The target is the DNA-binding-domain protein of a methylated-DNA-[protein]-cysteine S-methyltransferase family member from the Terrabacteria group. Its site combines helical surface with neighboring loops, and the binder is a 125-residue nanobody. Every structure and binding outcome here is a computer prediction, not a measurement.

Target sequence: MDSFFQRVFALVRQIPEGRVATYGQVARMIGEPRKARYVGFAVHQSPGVAGGVPCHRVVFKDGSLAPGFAFGGPEAQRTLLENEGVTFLPDGRVDMKACCWEA

Starting nanobody, numbered sequentially rather than by an antibody scheme: QVQLVESGGGSVQAGGSLRLSCAASGSTSSIVLMGWFRQAPGKEREGVAALSTSSGRTYYADSVKGRFTVSLDNAKNTVYLQMNSLKPEDTALYYCAAYRFNRDSGGTSTYTAYWGQGTQVTVSA

The two are predicted to dock like this:
């Protein structure tokens, strides 16, 4: 078992609907502040939203979205976030001041 | 339940055009995203185009931008892929895909993915 992946999945499940967390934030919260890139790797290998891990709620620090998310890339991720009430800036980034999770 | 049925595949010479259709039936009011994957022999499946049914925003892979157009006919619950200026490298099995969004009784968002059976597109030099 990869305990790092399981800790990432457990934390990602805690991100509230309507909020987002950054890869760096997830890394810090699981006690691995220097492993934000490995959080990205874990999220990519997760069961995904259809498998009960809300990986769409993890975004880059500046609110930009994952290019390889699902079959529709960043537009797929945006669609899922908008359905949950997340708001976006005109340039397509998440409004992090409004929507970033304060855990 | 959502059923996706593709049509419109076939053979065409390079430079030609084809229009793929994907008709969705069943519980379609909760579909939030529709789009197209393709898989060529010996290659990984790749996303081609997608359309958000709520916003109308579209996505295209770089390899097809300017040549392919995704569109939706809401009255028929049908997404189209207009493929122009076709190249031999576009030869692949093309799949329709959809995400359906729902809320469970506790207010939690849930998502289900659906795929069609695929339709073959063959572009000869």

The target offers hydrophobic surface at Val49, Phe71, Ala76 and Leu80, polar groups at Thr79 and Asn83, and negative charges at Glu17, Glu75, Glu82 and Glu84. Each step modifies the running best and is compared with it.

## Step 1: Tyr111Met

In CDR3, Tyr111 rests against target Val49, His56 and Leu80 and hydrogen-bonds to Glu84. For predicted binding, Tyr111Met is very harmful. The nanobody can no longer be placed reliably, probably because methionine supplies neither the broad ring nor its hydroxyl.

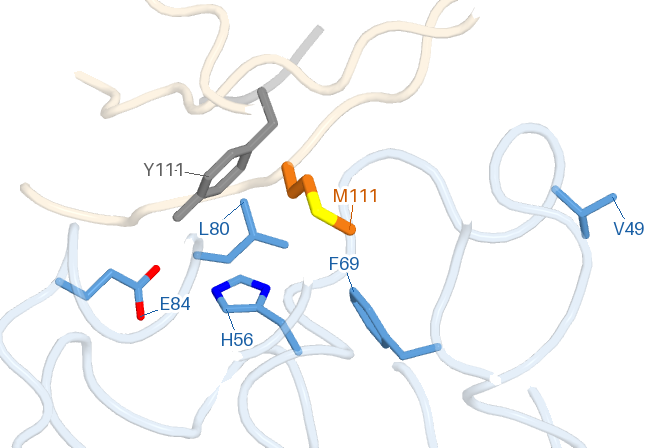
Tyr111Met near target Val49, His56, Leu80 and Glu84, with the old side chain gray, the new one orange and target residues blue. Throughout, dashed lines are the polar contacts of just the one model drawn; the text follows the consensus of the predictions, so the two can differ.

## Step 2: Ala98Leu

Ala98, also in CDR3, only grazes target Phe71. With Ala98Leu, the binder is predicted to hold the target about as firmly, and alanine stays. Leucine makes the same marginal contact, so its extra bulk seems to add no useful packing.

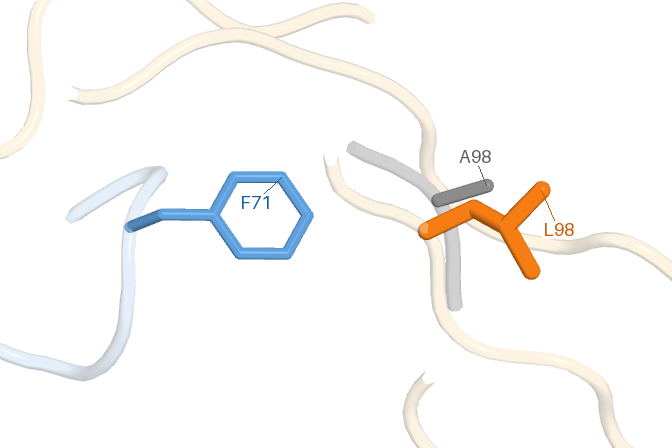
Ala98Leu beside target Phe71.

## Step 3: Tyr99His

The next CDR3 residue, Tyr99, lies against target Val49, Ala70, Phe71 and Leu80. With Tyr99His, modelled binding suffers badly. No dependable complex emerges; the smaller, polar histidine ring may be a poor match for this greasy patch.

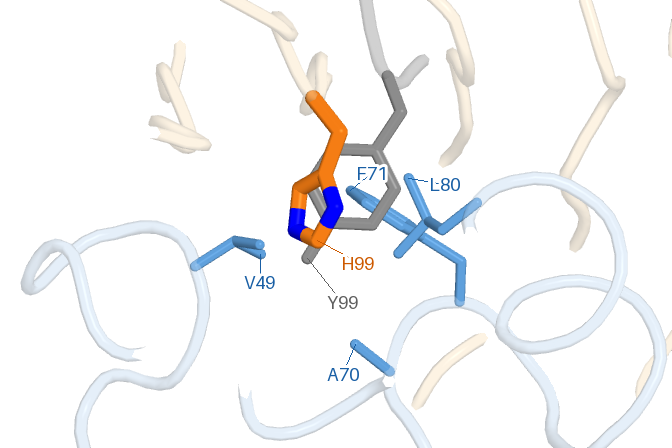
Tyr99His among target Val49, Ala70, Phe71 and Leu80.

## Step 4: Thr108Arg

Thr108 in CDR3 has no consistent contact with the target. For predicted binding, Thr108Arg is beneficial, and it joins the running best. Arginine just brushes target Glu17. So little contact hardly explains the gain, though longer-range attraction to this acidic site could contribute.

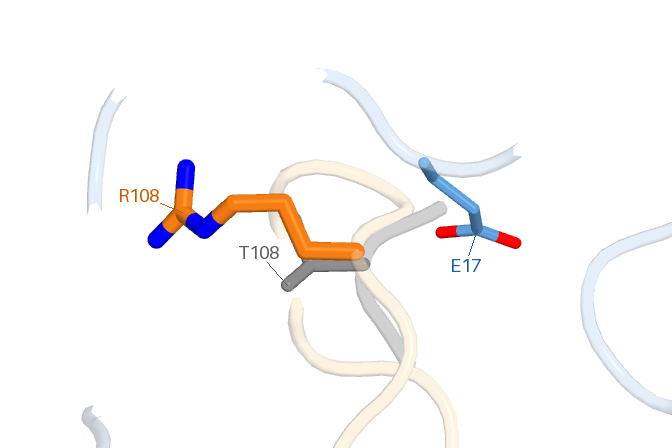
Thr108Arg near target Glu17.

## Step 5: Tyr59Trp

In the running best, CDR2's Tyr59 lies along target Gly72, Gly73 and Pro74. With Tyr59Trp, the binder is expected to hold on more firmly, and the substitution is kept. Tryptophan extends the contact to target Glu75, while binder Leu33 picks up target Thr79. Glycines leave the backbone exposed, which plausibly suits a wide, flat ring.

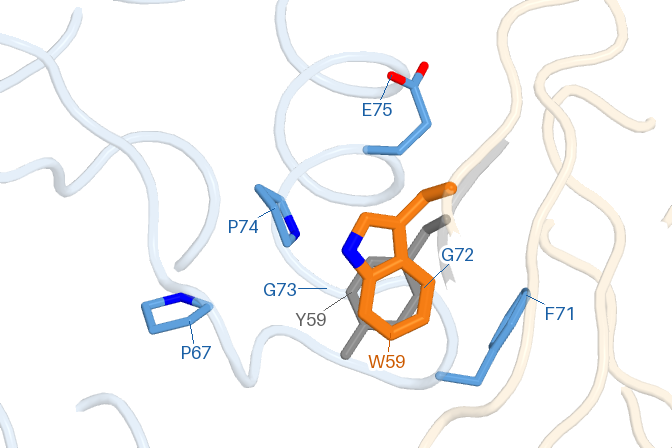
Tyr59Trp along target Gly72, Gly73, Pro74 and Glu75.

## Step 6: Ser52Tyr/Ser109Met/Tyr111Phe

CDR2's Ser52 hydrogen-bonds to target Thr79, and CDR3's Ser109 to target Glu17. Tyr111 now bonds to target Asn83, Glu84 and the Leu80 backbone. With all three replaced, computed binding suffers severely, and the nanobody's placement becomes uncertain. Lost hydroxyls at 109 and 111 or crowding at 52 could each be responsible.

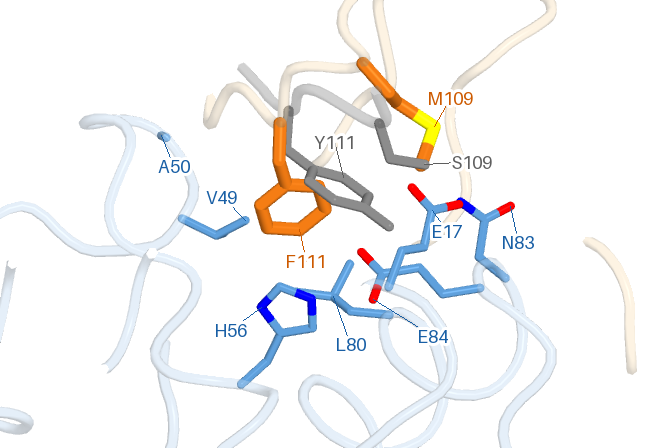
Tyr111Phe and Ser109Met, overlaid on the earlier pose, near target Glu17, Leu80, Asn83 and Glu84.

## Step 7: Leu33Thr

Leu33 in CDR1 nestles against target Phe71, Ala76 and Thr79. For predicted binding, Leu33Thr is strongly harmful. Threonine keeps the first two contacts but loses the third. Binder Ala50 also leaves target Phe71, and Tyr111 loses its bond to target Asn83. A shorter, more polar side chain probably fills this hydrophobic spot poorly.

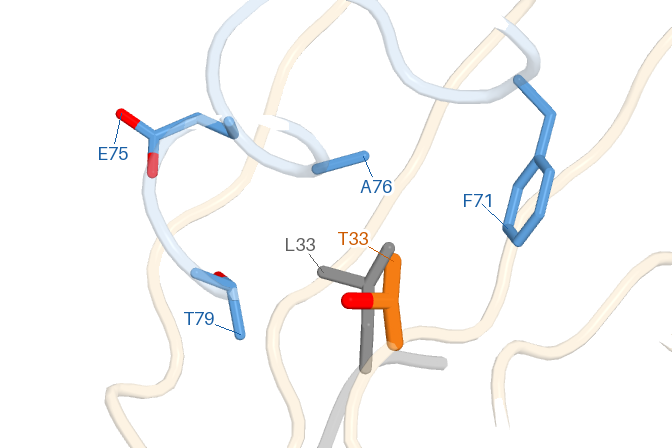
Leu33Thr facing target Phe71, Ala76 and Thr79.

## Step 8: Leu33Ile

The same leucine, touching target Phe71, Ala76 and Thr79, now becomes its isomer. With Leu33Ile, the binder is predicted to hold less firmly, so leucine stays. Isoleucine keeps those contacts and adds target Leu80, but binder Val32 loses target Thr79 and Tyr99 loses target Ala70. Branching closer to the backbone may disturb the present neighbors.

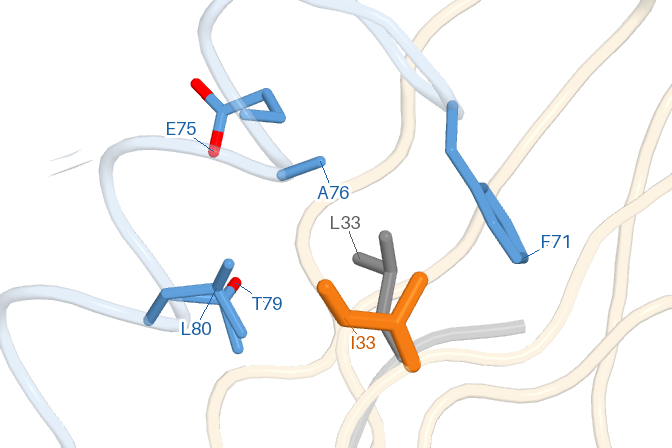
Leu33Ile facing target Phe71, Ala76, Thr79 and Leu80.

## Step 9: Val32Phe/Phe101Asp/Ala113Thr

CDR1's Val32 touches target Thr79; in CDR3, Phe101 leans on target Asn83 and Ala113 skims target Ala50. Under these substitutions, modelled binding suffers greatly.

New contacts do form: Phe32 reaches target Leu80, and both Asp101 and binder Arg103 hydrogen-bond to target Asn83. However, Tyr111 loses its bond to the target's Leu80 backbone, and Tyr99 loses target Ala70. Bulk at 32 or added negative charge near an acidic helix may be the cost.

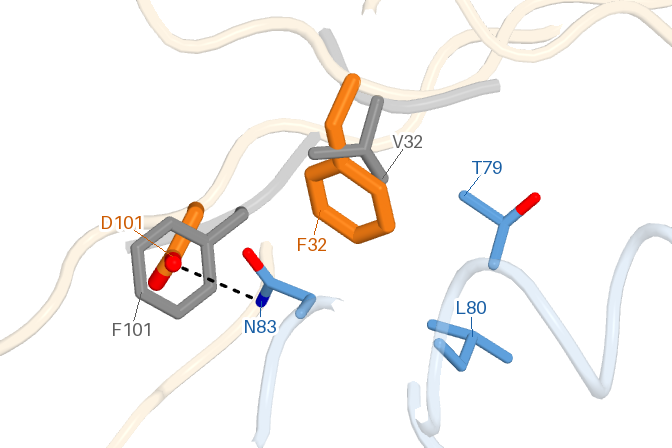
Val32Phe and Phe101Asp by target Thr79, Leu80 and Asn83.

## Step 10: Leu33Met/Tyr99Gly/Tyr111Gly

Between them, Leu33, Tyr99 and Tyr111 cover target Val49, Phe71, Ala76 and Leu80. For predicted binding, this combination is very harmful, leaving no trustworthy arrangement of the pair. Two glycines likely strip away packing and loosen CDR3, while methionine's own effect cannot be separated.

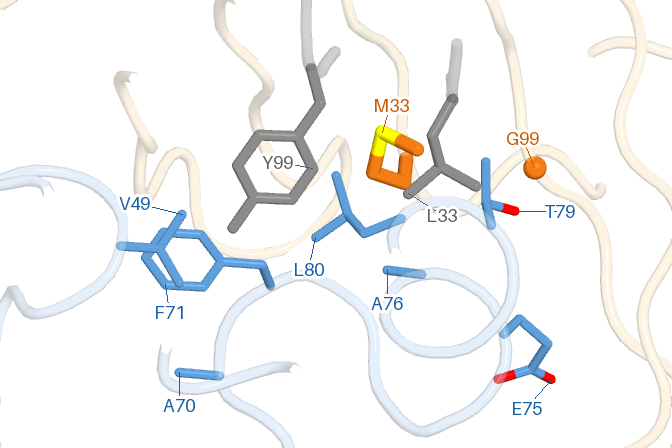
Leu33Met and Tyr99Gly near target Val49, Phe71, Ala76 and Leu80.

## Step 11: Ala50Val/Trp59Phe/Ser109Val

The binder's Ala50, in CDR2, contacts target Phe71. Trp59 spans target Gly72 to Glu75, and Ser109 bonds to target Glu17. With this trio of substitutions, the binder is expected to hold far less firmly.

Val50 only grazes target Phe71 and Gly72, Phe59 retains just Gly72, and Val109 touches target Glu17 and Glu84 without hydrogen bonds. Binder Val32, Leu33 and Arg57 each lose a contact too, suggesting a widely loosened fit.

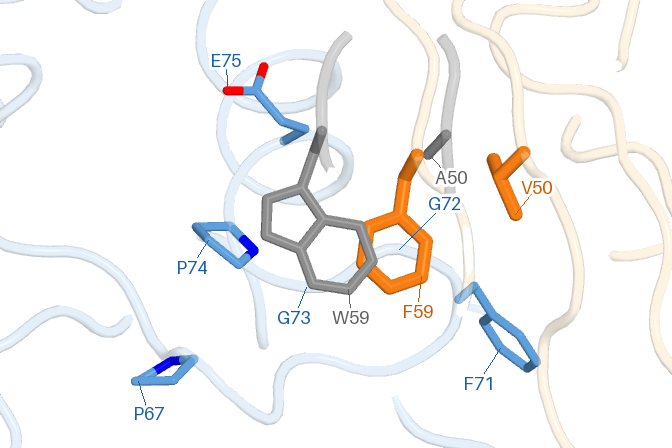
Trp59Phe and Ala50Val along target Phe71 through Glu75.

## Step 12: Trp59Gln

Here Trp59, covering target Gly72 to Glu75, changes alone. With Trp59Gln, computed binding suffers. Glutamine still reaches target Gly73, Pro74 and Glu75 but misses Gly72, and binder Tyr99 loses target Ala70. A flexible amide probably covers the loop less well than a rigid ring.

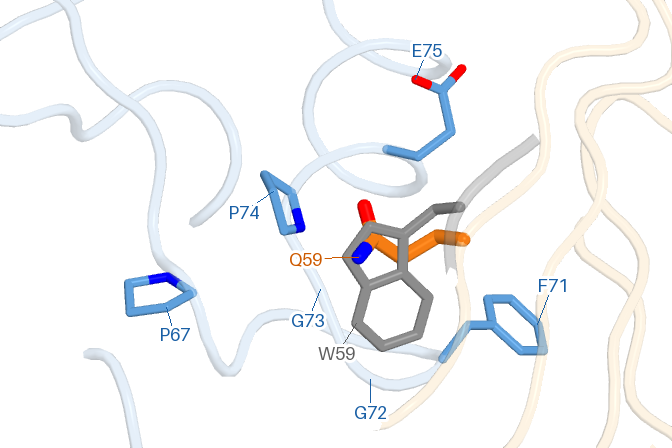
Trp59Gln along target Gly72, Gly73, Pro74 and Glu75.

## Step 13: Val32His

Val32 sits against target Thr79. For predicted binding, Val32His is highly detrimental. Histidine instead touches and hydrogen-bonds to target Asn83, while binder Ser52 loses its bond to target Thr79. A ring may be too bulky here, and a new hydrogen bond evidently guarantees nothing.

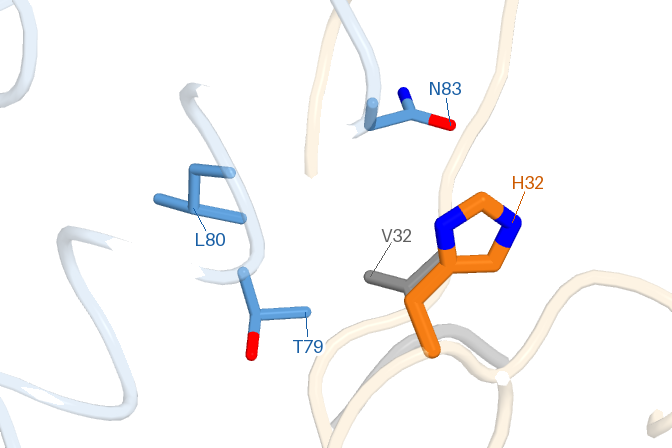
Val32His near target Thr79, Leu80 and Asn83.

## Step 14: Trp59Tyr/Phe101Leu/Arg108Thr

Trp59, on the target's Gly72 loop, and Arg108, near target Glu17, revert to their starting residues, while Phe101, against target Asn83, becomes leucine. With these changes, the binder is predicted to hold far less firmly, and its position is unresolved. This variant differs from the starting nanobody only by Phe101Leu, which suggests that the ring at 101 helps seat the binder.

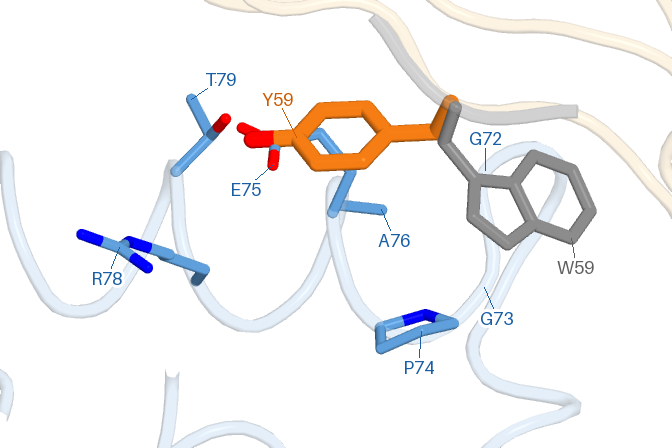
Trp59Tyr, overlaid on the earlier pose, near target Gly72 through Ala76.

## Step 15: Thr112Val

Thr112 in CDR3 lightly touches target Ala50. With Thr112Val, modelled binding is essentially unaffected, and threonine stays. Valine makes no lasting target contact, and binder Ala50 slips off target Phe71. Neither contact appears important here.

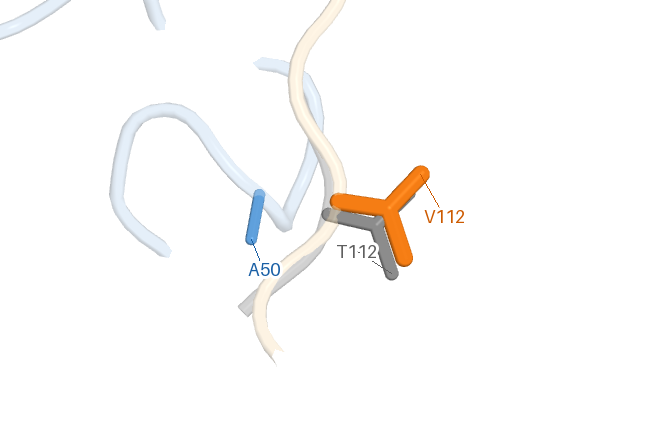
Thr112Val near target Ala50.

## Step 16: Val32Thr/Arg57Tyr/Arg103Lys

Val32 contacts target Thr79. CDR2's Arg57 forms salt bridges with target Glu75 and Glu82, despite lying close to target Arg78, and CDR3's Arg103 pairs with target Glu17. For predicted binding, replacing all three is very harmful. No reliable complex results. Losing the charge at 57 is a plausible cause, but it is not tested alone.

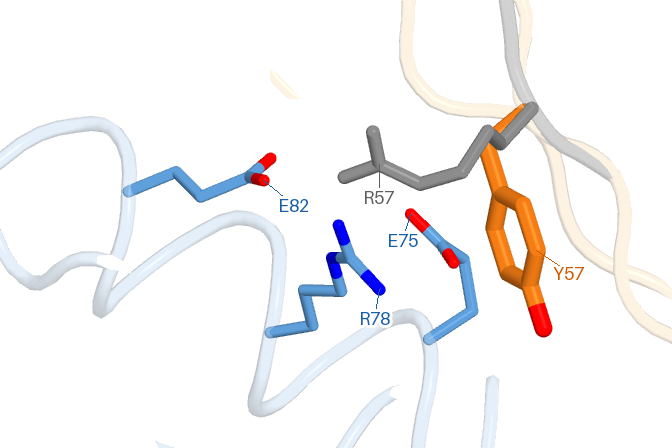
Arg57Tyr, overlaid on the earlier pose, by target Glu75, Arg78 and Glu82.

## Step 17: Ser54Lys/Tyr99Met/Ser109Leu

Ser54 in CDR2 has no regular target partner. Tyr99 contacts target Val49, Ala70 and Phe71, while Ser109 bonds to target Glu17 and touches Glu84. With these substitutions, the binder is expected to hold more firmly, and all three enter the running best.

Met99 settles against target Phe71 and Leu80, Leu109 rests on target Glu17, and Lys54 remains unpartnered. Binder Ala50 loses target Phe71, and Trp59 loses target Pro74. The contacts alone do not explain the gain. Flexible, nonpolar methionine may suit the patch better than histidine does, and lysine may favor the acidic surface, but the credit cannot be divided.

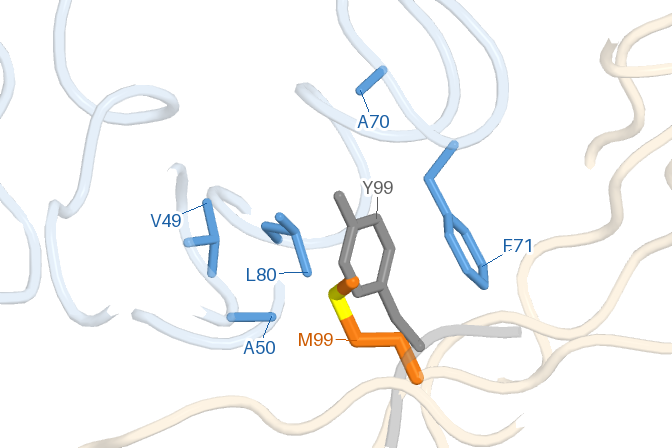
Tyr99Met among target Val49, Ala70, Phe71 and Leu80.

## Step 18: Leu33Ile

Leu33 now touches target Leu80 as well as Phe71, Ala76 and Thr79. With Leu33Ile on this background, predicted binding improves, and the substitution is kept.

Isoleucine retains all but Leu80, and Trp59 gains target Ala76. Meanwhile, Val32's packing and Ser52's hydrogen bond with target Thr79 disappear, as does Arg57's packing against target Glu75. The reversal from step 8 shows that context matters: perhaps Met99, which shares target Phe71 with this position, leaves room for a different shape.

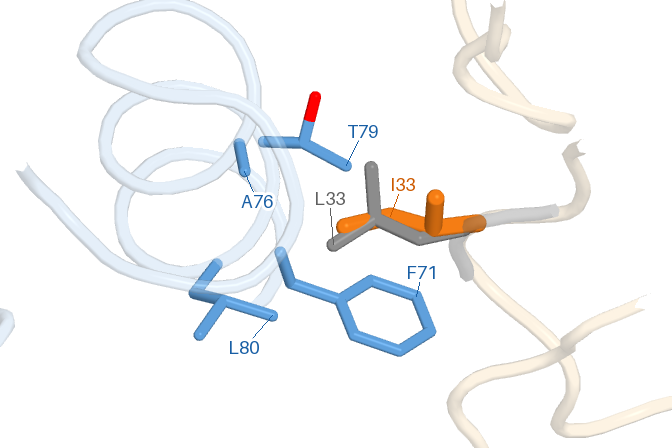
Leu33Ile beside target Phe71, Ala76, Thr79 and Leu80.

## What this target wants

The overall best design carries Leu33Ile/Ser54Lys/Tyr59Trp/Tyr99Met/Thr108Arg/Ser109Leu. It is predicted to bind far better than the start, with a confidently modelled interface.

Final sequence: QVQLVESGGGSVQAGGSLRLSCAASGSTSSIVIMGWFRQAPGKEREGVAALSTKSGRTWYADSVKGRFTVSLDNAKNTVYLQMNSLKPEDTALYYCAAMRFNRDSGGRLTYTAYWGQGTQVTVSA

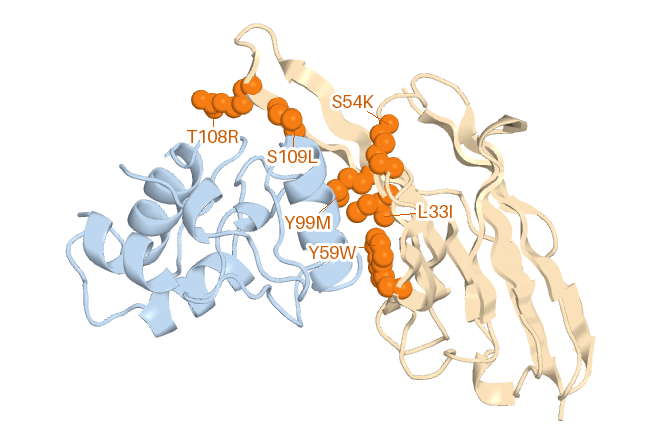
The whole final complex, with the target pale blue, the binder pale orange and side chains that differ from the start as orange spheres.

The predictions favor well-fitted hydrophobic cover over target Phe71 and Leu80. Binder Ile33 and Met99 provide it, with Ala97 and framework residues Phe37 and Trp115 also surrounding target Phe71. Positions 33 and 99 are best chosen together, since isoleucine is favored only in the background containing Met99.

Around that center, they favor Tyr111, which combines packing with hydrogen bonds to target Asn83 and Glu84, a broad tryptophan at 59 over the target's Gly72 loop, a compact valine at 32 and probably a ring at 101. Positive charge also appears welcome, with Arg57 and Arg103 pairing with target glutamates and Arg108 helping from the edge.

They argue against polar replacements at 33, 59 and 99, bulky rings at 32, and giving up the tyrosine at 111. Less certainly, because these changes come only in combinations, they also disfavor adding an acid at 101 or removing the charge at 57.